Nanobody variants against a Lactobacillaceae HTH hxlR-type domain-containing protein

Target sequence: MIKKRGEKMSKAIKGCPIDQTIQAIAGKWKAVIIHVLLHTPVCRFSELQEKLPDCTRRMLALQLKKLTADGIVKKRVYATVPPKTEYSLTSRGKQLGPVIEGMQDWGKQG

Starting nanobody, numbered sequentially along the chain: EVQLVESGGGLVQPGRSLTLSCAASGSSFDDYIDGWYRQAPGKQRELVAAIYDDSTGYADSVKGRFTISRDNAKNSIYLQMNSLRPEDTALYYCARLDIIRPDPEYWGQGTQVTVSS

Here is the predicted structure of the unmutated complex.
Amino acid sequence: MIKKRGEKMSKAIKGCPIDQTIQAIAGKWKAVIIHVLLHTPVCRFSELQEKLPDCTRRMLALQLKKLTADGIVKKRVYATVPPKTEYSLTSRGKQLGPVIEGMQDWGKQG
Amino acid sequence: EVQLVESGGGLVQPGRSLTLSCAASGSSFDDYIDGWYRQAPGKQRELVAAIYDDSTGYADSVKGRFTISRDNAKNSIYLQMNSLRPEDTALYYCARLDIIRPDPEYWGQGTQVTVSS
């Protein structure tokens, strides 16, 4: 296999591709947030909170910040009165769709 | 730490104009919604104008009379208040709001606007 430009061999060999997927969706909330956004493509912060009542406001904000930083979620900010921020999946985030749906399908069979 | 300092308040007659200024300094968020709130005696603080990038919004009570603007180079936010009415009498605050969940995070000390004959 030919090394890619800018790739560090030790890091690429350490992790298999599934580990990179796990890090992108790891934790209790990232996968469920992505699932919500797959089925309700644009959500305000308050709407995500309503759909995830067991997630605290602080935890939801943290997860959205991480998902945005990782390029999975994008935000749109509206300076209305009152202001709102809407969340949706990026193109990269939508590509997790089959993975998230597989997780849901397996969970349904339990 | 973000510090916000308002100025430009005063006593004016109905129908006149004032411009409020808010200078921001210190460390800051990556992004903010900037807003002007006001609080009349015995009332709750209310957002009257907001700005983010090219987007602006106004409370119905001030729409058409107030204009918010921002100078990013000076890190300053302005509120042009025209056709002032006695009900605009309030302590005016500038605030910076977190864009993740749009809640005020930083406040100034306020500048008083009194509209009276």
């Amino acid at each position: 296999m030919i090394k890619k430009r800018g790739e560090k061999m030790s890091k690429a060999i350490k992790g298999c591709p599934i580990d990179q997927t796990i890090q992108a969706i790891a934790g209790k909330w990232k996968a469920v947030i992505i699932h919500v956004l797959l089925h309700t493509p644009v959500c305000r912060f308050s709407e995500l909170q309503e759909k995830l009542p067991d997630c605290t406001r602080r935890m939801l904000a943290l997860q959205l910040k991480k998902l945005t930083a990782d390029g999975i979620v994008k935000k749109r900010v509206y300076a209305t009165v009152p202001p709102k921020t809407e969340y949706s999946l990026t193109s990269r985030g939508k590509q997790l769709g089959p993975v998230i749906e597989g997780m849901q399908d397996w969970g349904k069979q339990g | 730490e973000v510090q916000l300092v308002e100025s430009g308040g005063g006593l004016v007659q109905p129908g006149r104009s004032l411009t409020l200024s808010c200078a921001a300094s210190g460390s800051s968020f990556d992004d903010y919604i900037d807003g002007w709130y006001r609080q009349a005696p015995g009332k709750q603080r209310e957002l009257v104008a907001a700005i983010y990038d090219d987007s602006t919004g106004y409370a119905d009570s001030v729409k058409g009379r107030f204009t918010i603007s921002r100078d990013n180079a000076k890190n300053s936010i302005y509120l042009q208040m025209n056709s002032l009415r006695p009900e605009d009498t309030a302590l005016y605050y500038c605030a910076r709001l977190d864009i993740i969940r749009p809640d005020p995070e930083y406040w100034g000390q306020g500048t008083q606007v009194t509209v009276s004959s």

Every structure and binding outcome here comes from computation, with no experimental measurement behind it.

Design 1. R101D, in CDR3, leaves computed binding about level. The binder's R101 rests against target F45 but brings a positive charge close to target R57. Aspartate keeps the F45 contact and forms a salt bridge with R57, while the binder's D103 loses its own bridge to that arginine. Trading one bridge for another may explain the tie, and the starting sequence remains the working design.

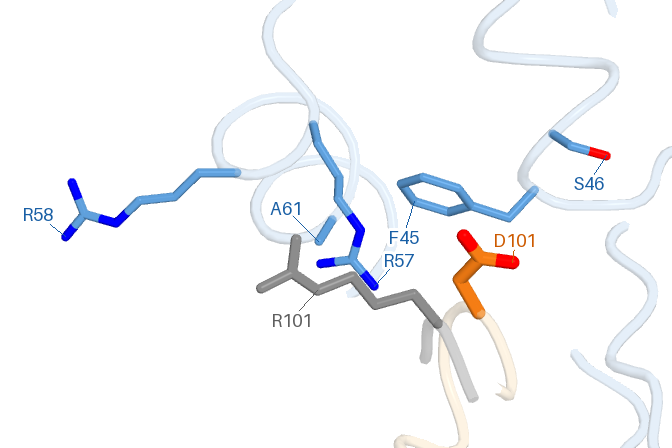
R101D beside target F45 and R57, with the old side chain gray, the new one orange and target residues blue. Throughout, dashed lines are the polar contacts of just the one model drawn; the text goes by what most predictions agree on, which may be fewer bonds.

Design 2. With S55V in CDR2, computed binding goes down sharply. The serine hydrogen-bonds to the backbone of target A79, and the variant has no reliable predicted placement. Valine is branched and lacks a hydroxyl, so losing that bond is a likely cause.

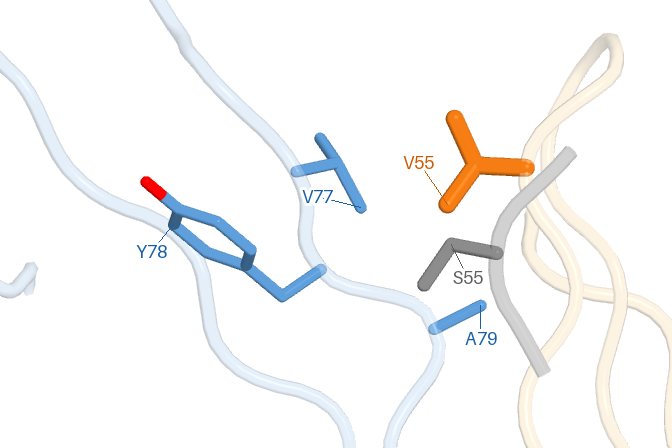
S55V near target V77, Y78 and A79.

Design 3. Combining A59Y in CDR2 with I100M in CDR3 sends computed binding far down. Binder A59 only grazes target V81, whereas I100 lies against target A61 and K75 and bonds through its backbone to Y87. Tyrosine may be too bulky, or flexible methionine may pack less well, but the modelled complex is uncertain and neither mutation can be singled out.

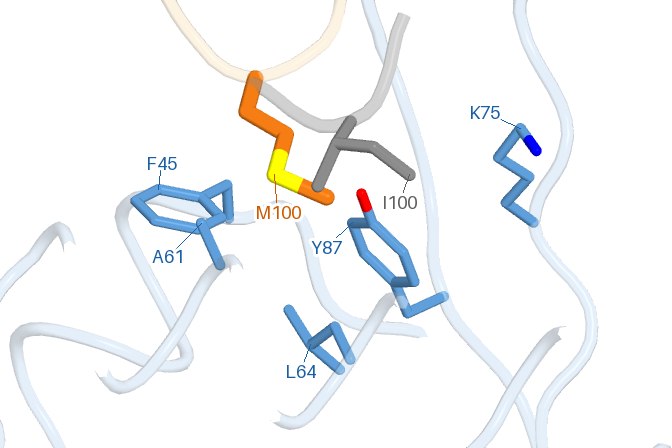
I100M among target A61, L64, K75 and Y87.

Design 4. E105D shortens an acidic CDR3 side chain, and computed binding hardly moves. Neither residue makes lasting contact with the target, which fits the result. The working design keeps E105.

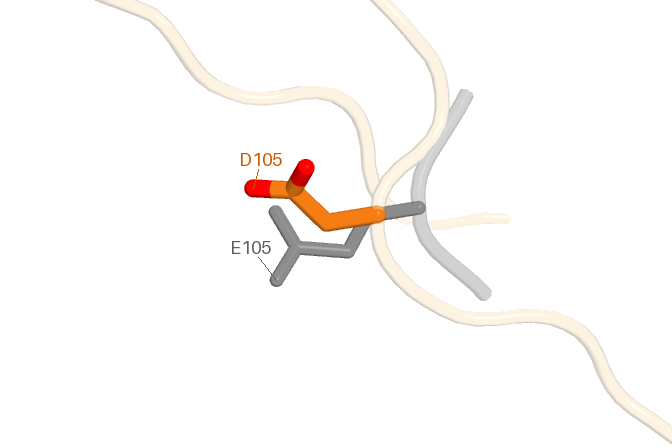
E105D, with no target residue close enough to be drawn.

Design 5. Y52D in CDR2 and I99L in CDR3 together bring a large drop in computed binding. Both original side chains touch target V77, and I99 also meets target K75 and makes a backbone hydrogen bond to T85. The variant cannot be placed with confidence. A charge beside hydrophobic V77 is plausibly costly, although leucine's different branching could also matter.

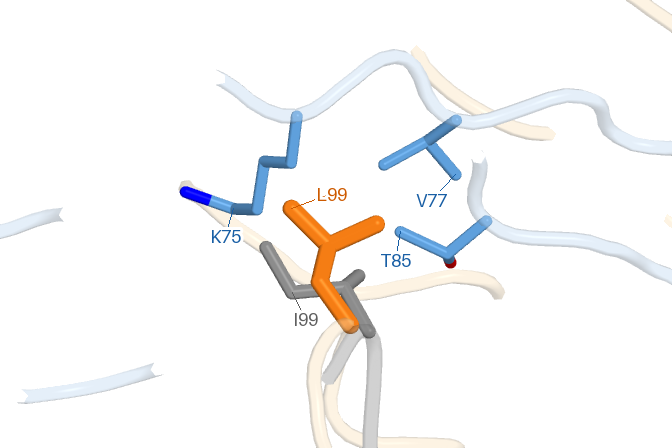
I99L laid onto the earlier design's pose, near target K75, V77 and T85.

Design 6. When I33T in CDR1 is paired with R101L, computed binding goes down steeply. Binder I33 had covered target V77 and P83, and R101 had touched target F45; no dependable arrangement emerges afterward. Threonine may be too small and polar for the V77 patch, but its effect cannot be separated from the leucine's.

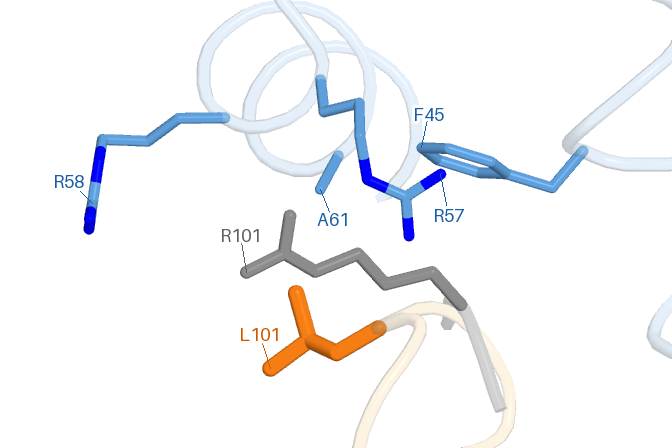
R101L laid onto the earlier design's pose, near target F45 and R57.

Design 7. With R101T, computed binding goes up by a wide margin. Threonine preserves the contact with target F45 and removes the positive charge next to R57. Unlike aspartate, it also leaves the binder's D103 salt bridge intact. Relief of repulsion probably outweighs two lost contacts, binder I33 with target P83 and binder P102 with target T85. This becomes the working design.

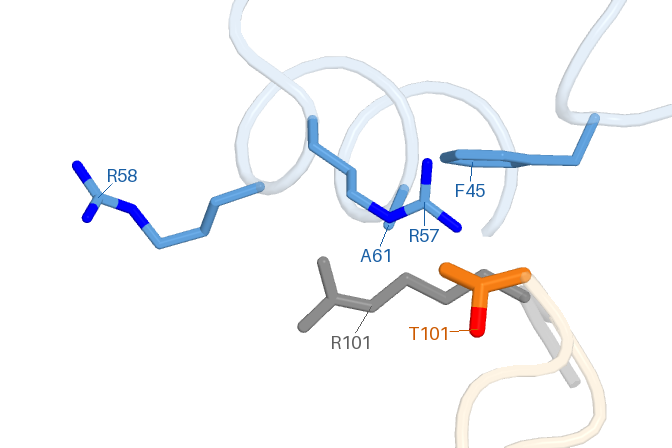
R101T beside target F45, R57 and A61.

Design 8. Y52G removes a CDR2 side chain, and computed binding goes down. The tyrosine ring lay against target V77, while glycine only brushes A79. Binder I33 picks up a contact with target A79, apparently too little to replace the ring, so Y52 stays.

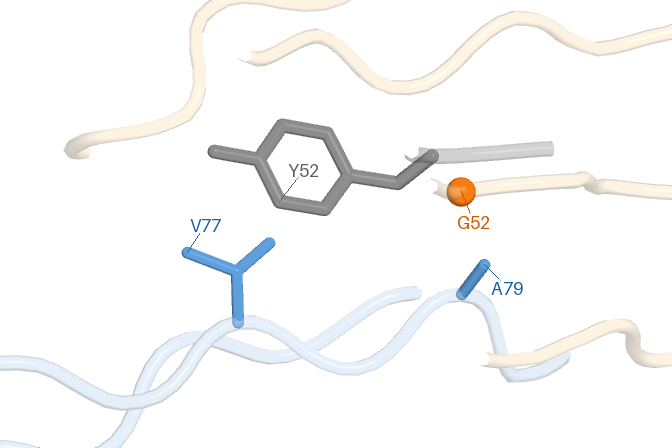
Y52G next to target V77 and A79.

Design 9. After G57K in CDR2 and D103N in CDR3, computed binding falls a long way. Binder G57 shares a backbone-to-backbone hydrogen bond with target A79, and D103 pairs with target R57. Lysine could crowd that close backbone approach, and neutral asparagine cannot form a salt bridge. Either or both may be responsible, since the variant gives no trustworthy structure to inspect.

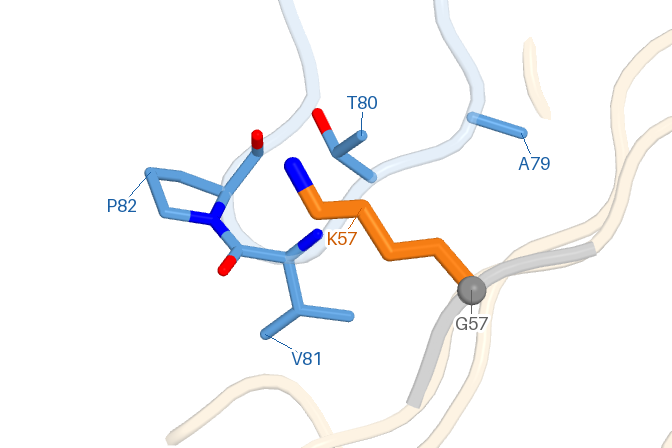
G57K laid onto the earlier design's pose, along target A79, T80 and V81.

Design 10. G57S on its own takes computed binding down. Serine still hydrogen-bonds to the backbone of target A79 and adds contact with T80, while binder I100 shifts from target K65 to K75. These contacts do not clearly explain the loss. Glycine's backbone freedom may suit this loop, and the working design retains it.

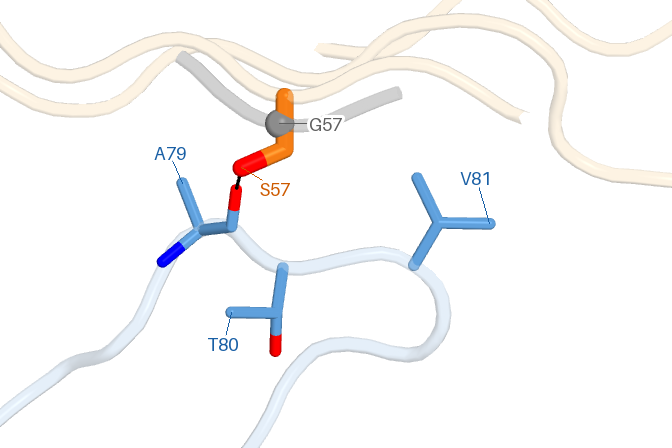
G57S beside target A79, T80 and V81.

Design 11. Y52G plus T101S drives computed binding far down. The original residues touch target V77 and F45, respectively, and the variant's position on the target is unresolved. Because the drop exceeds that of Y52G alone, threonine's methyl group probably helps against F45, at least when the binder's Y52 ring is absent.

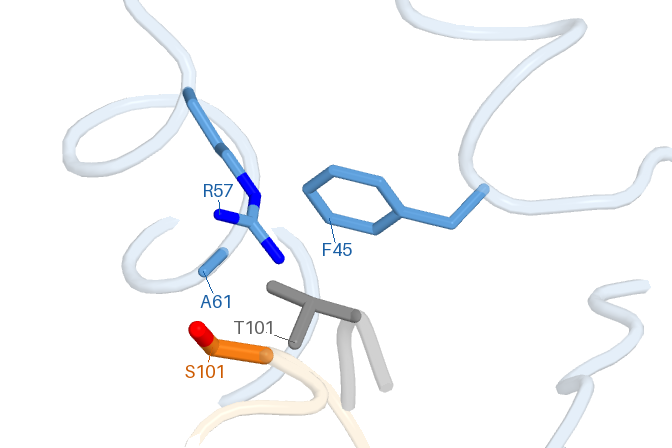
T101S near target F45, R57 and A61.

Design 12. I33Y puts an aromatic ring in CDR1, and computed binding goes down heavily. In the working design, isoleucine sits against target V77; with tyrosine, no convincing complex is predicted. The likely reading is that this space suits a compact hydrophobic side chain and cannot accommodate the ring.

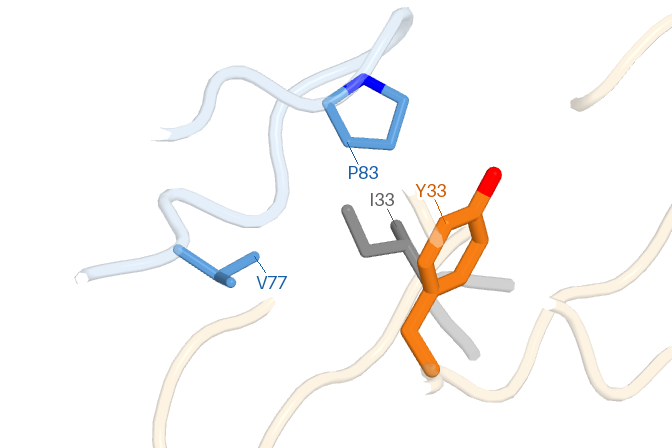
I33Y near target V77 and P83.

Design 13. Two CDR3 mutations, I100F and P102N, move computed binding up. Isoleucine touched target F45, A61 and K65, whereas phenylalanine reaches L64, K65, K75 and Y87 and keeps the backbone bond to Y87. Leucine, tyrosine and the carbon stems of lysines make a reasonable bed for a ring. Binder N102 retains proline's contacts with target P83 and K84 and adds hydrogen bonds to the backbone and side chain of T85. Binder T101 also gains a backbone bond to target R57. Both mutations enter the working design, though this comparison cannot divide the credit.

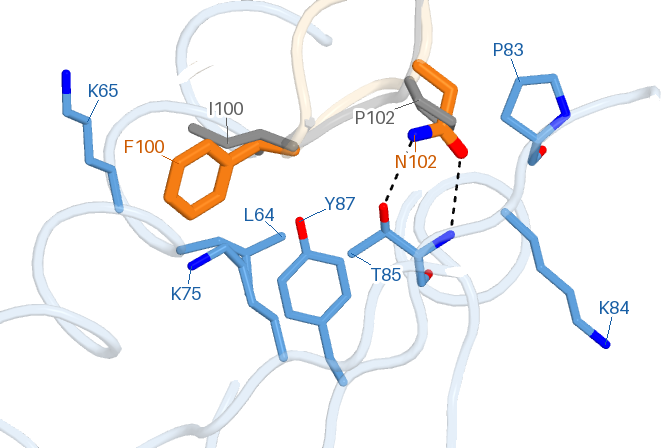
I100F and P102N among target L64, K65, K75, P83, T85 and Y87.

Design 14. F100I restores isoleucine while keeping N102, and computed binding goes down. The side chain returns to target F45, A61 and K65, and binder T101 loses its backbone bond to target R57. This isolates a contribution from phenylalanine, probably through its reach toward target L64 and Y87, without settling what N102 adds. F100 stays.

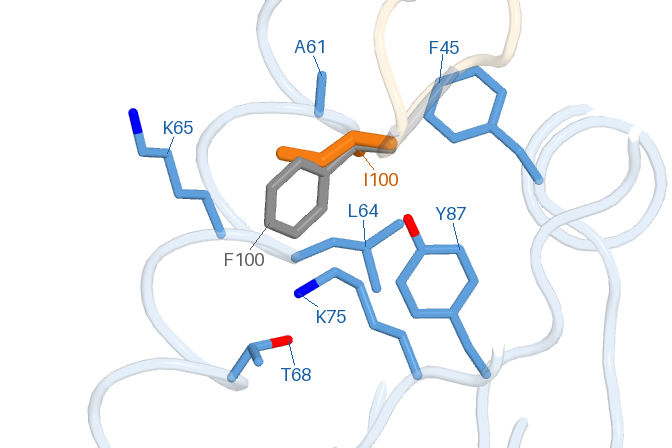
F100I among target F45, A61, L64, K65 and Y87.

Design 15. With Y52F, computed binding is essentially unchanged. Either ring lies against target V77, suggesting that the aromatic surface does the work and the hydroxyl is dispensable. That agrees with the loss on changing to glycine. The working design keeps tyrosine.

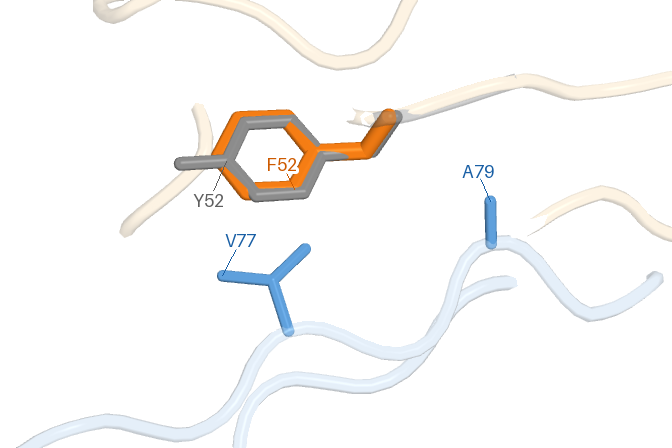
Y52F beside target V77 and A79.

Design 16. I99A trims a CDR3 side chain, and computed binding goes up. Alanine gives up contact with target K75 but holds the backbone bond to T85. Binder D31 now forms a salt bridge with target K75, binder D98 forms one with K65, and I33 regains target P83. In exchange, binder L97 leaves P83, and N102 loses target K84 and its bond to the T85 backbone. The smaller residue may let the loops settle so that opposite charges meet. A99 is carried forward.

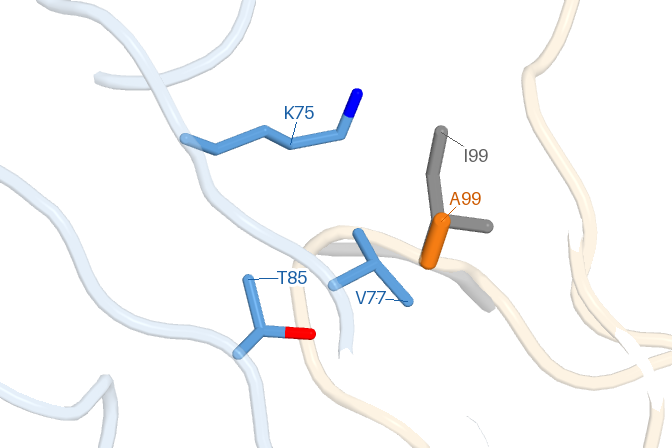
I99A near target K75, V77 and T85.

Design 17. F100E replaces the ring with an acid, and computed binding goes down. Phenylalanine contacted target L64, K65, T68, K75 and Y87. Glutamate keeps only the lysines, forming a salt bridge with K75, and the backbone bond to Y87 disappears. Binder D30 also gains a bridge to target K65, yet the new charge pairs seem unable to replace what the ring supplied.

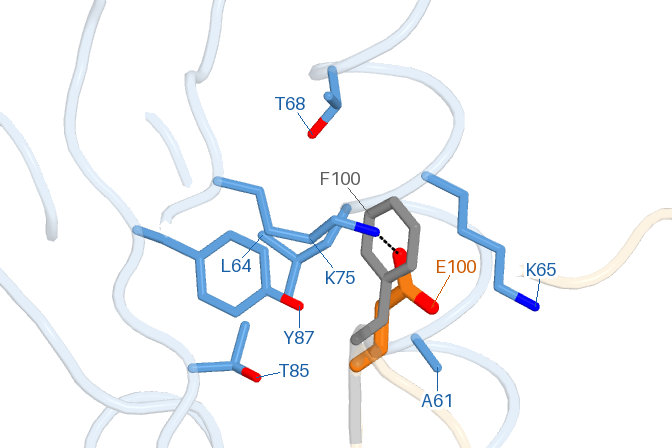
F100E among target L64, K65, T68, K75 and Y87.

The best overall is design 16, which carries I99A, I100F, R101T and P102N. Its computed binding is far above that of the start, and its interface is predicted with confidence.

Final sequence: EVQLVESGGGLVQPGRSLTLSCAASGSSFDDYIDGWYRQAPGKQRELVAAIYDDSTGYADSVKGRFTISRDNAKNSIYLQMNSLRPEDTALYYCARLDAFTNDPEYWGQGTQVTVSS

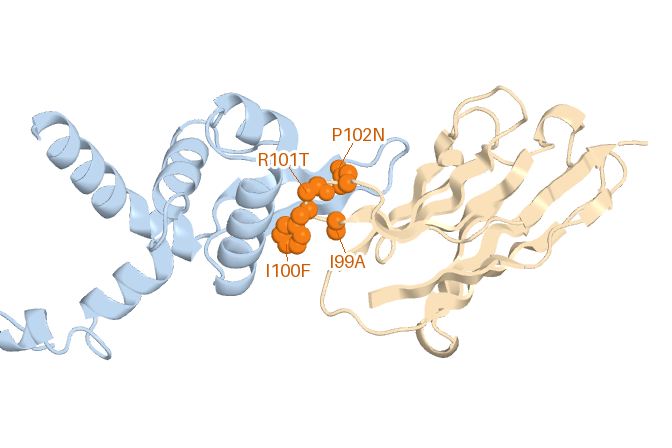
The final complex, with the target pale blue, the binder pale orange and side chains that differ from the start as orange spheres.

Against this target, the predictions favor a CDR3 with a small residue at 99, an aromatic ring at 100 facing target L64, K65, T68, K75 and Y87, and a neutral threonine at 101 beside target F45 and R57. Asparagine at 102 supplies a hydrogen bond to target T85, although its separate benefit is unproven. Around this core, binder D31, D98 and D103 pair with target K75, K65 and R57, respectively.

Along the target stretch from V77 to P83, the predictions favor compact, hydrophobic I33 and an aromatic ring at binder position 52, with L47 and A50 adding nonpolar contact. Binder S55 and G57 are best retained for their bonds to the backbone of target A79. The binder changes to avoid are a bulky ring at 33, loss of the ring at 52, valine at 55, even a small side chain at 57, an acid at 100 and a positive charge at 101.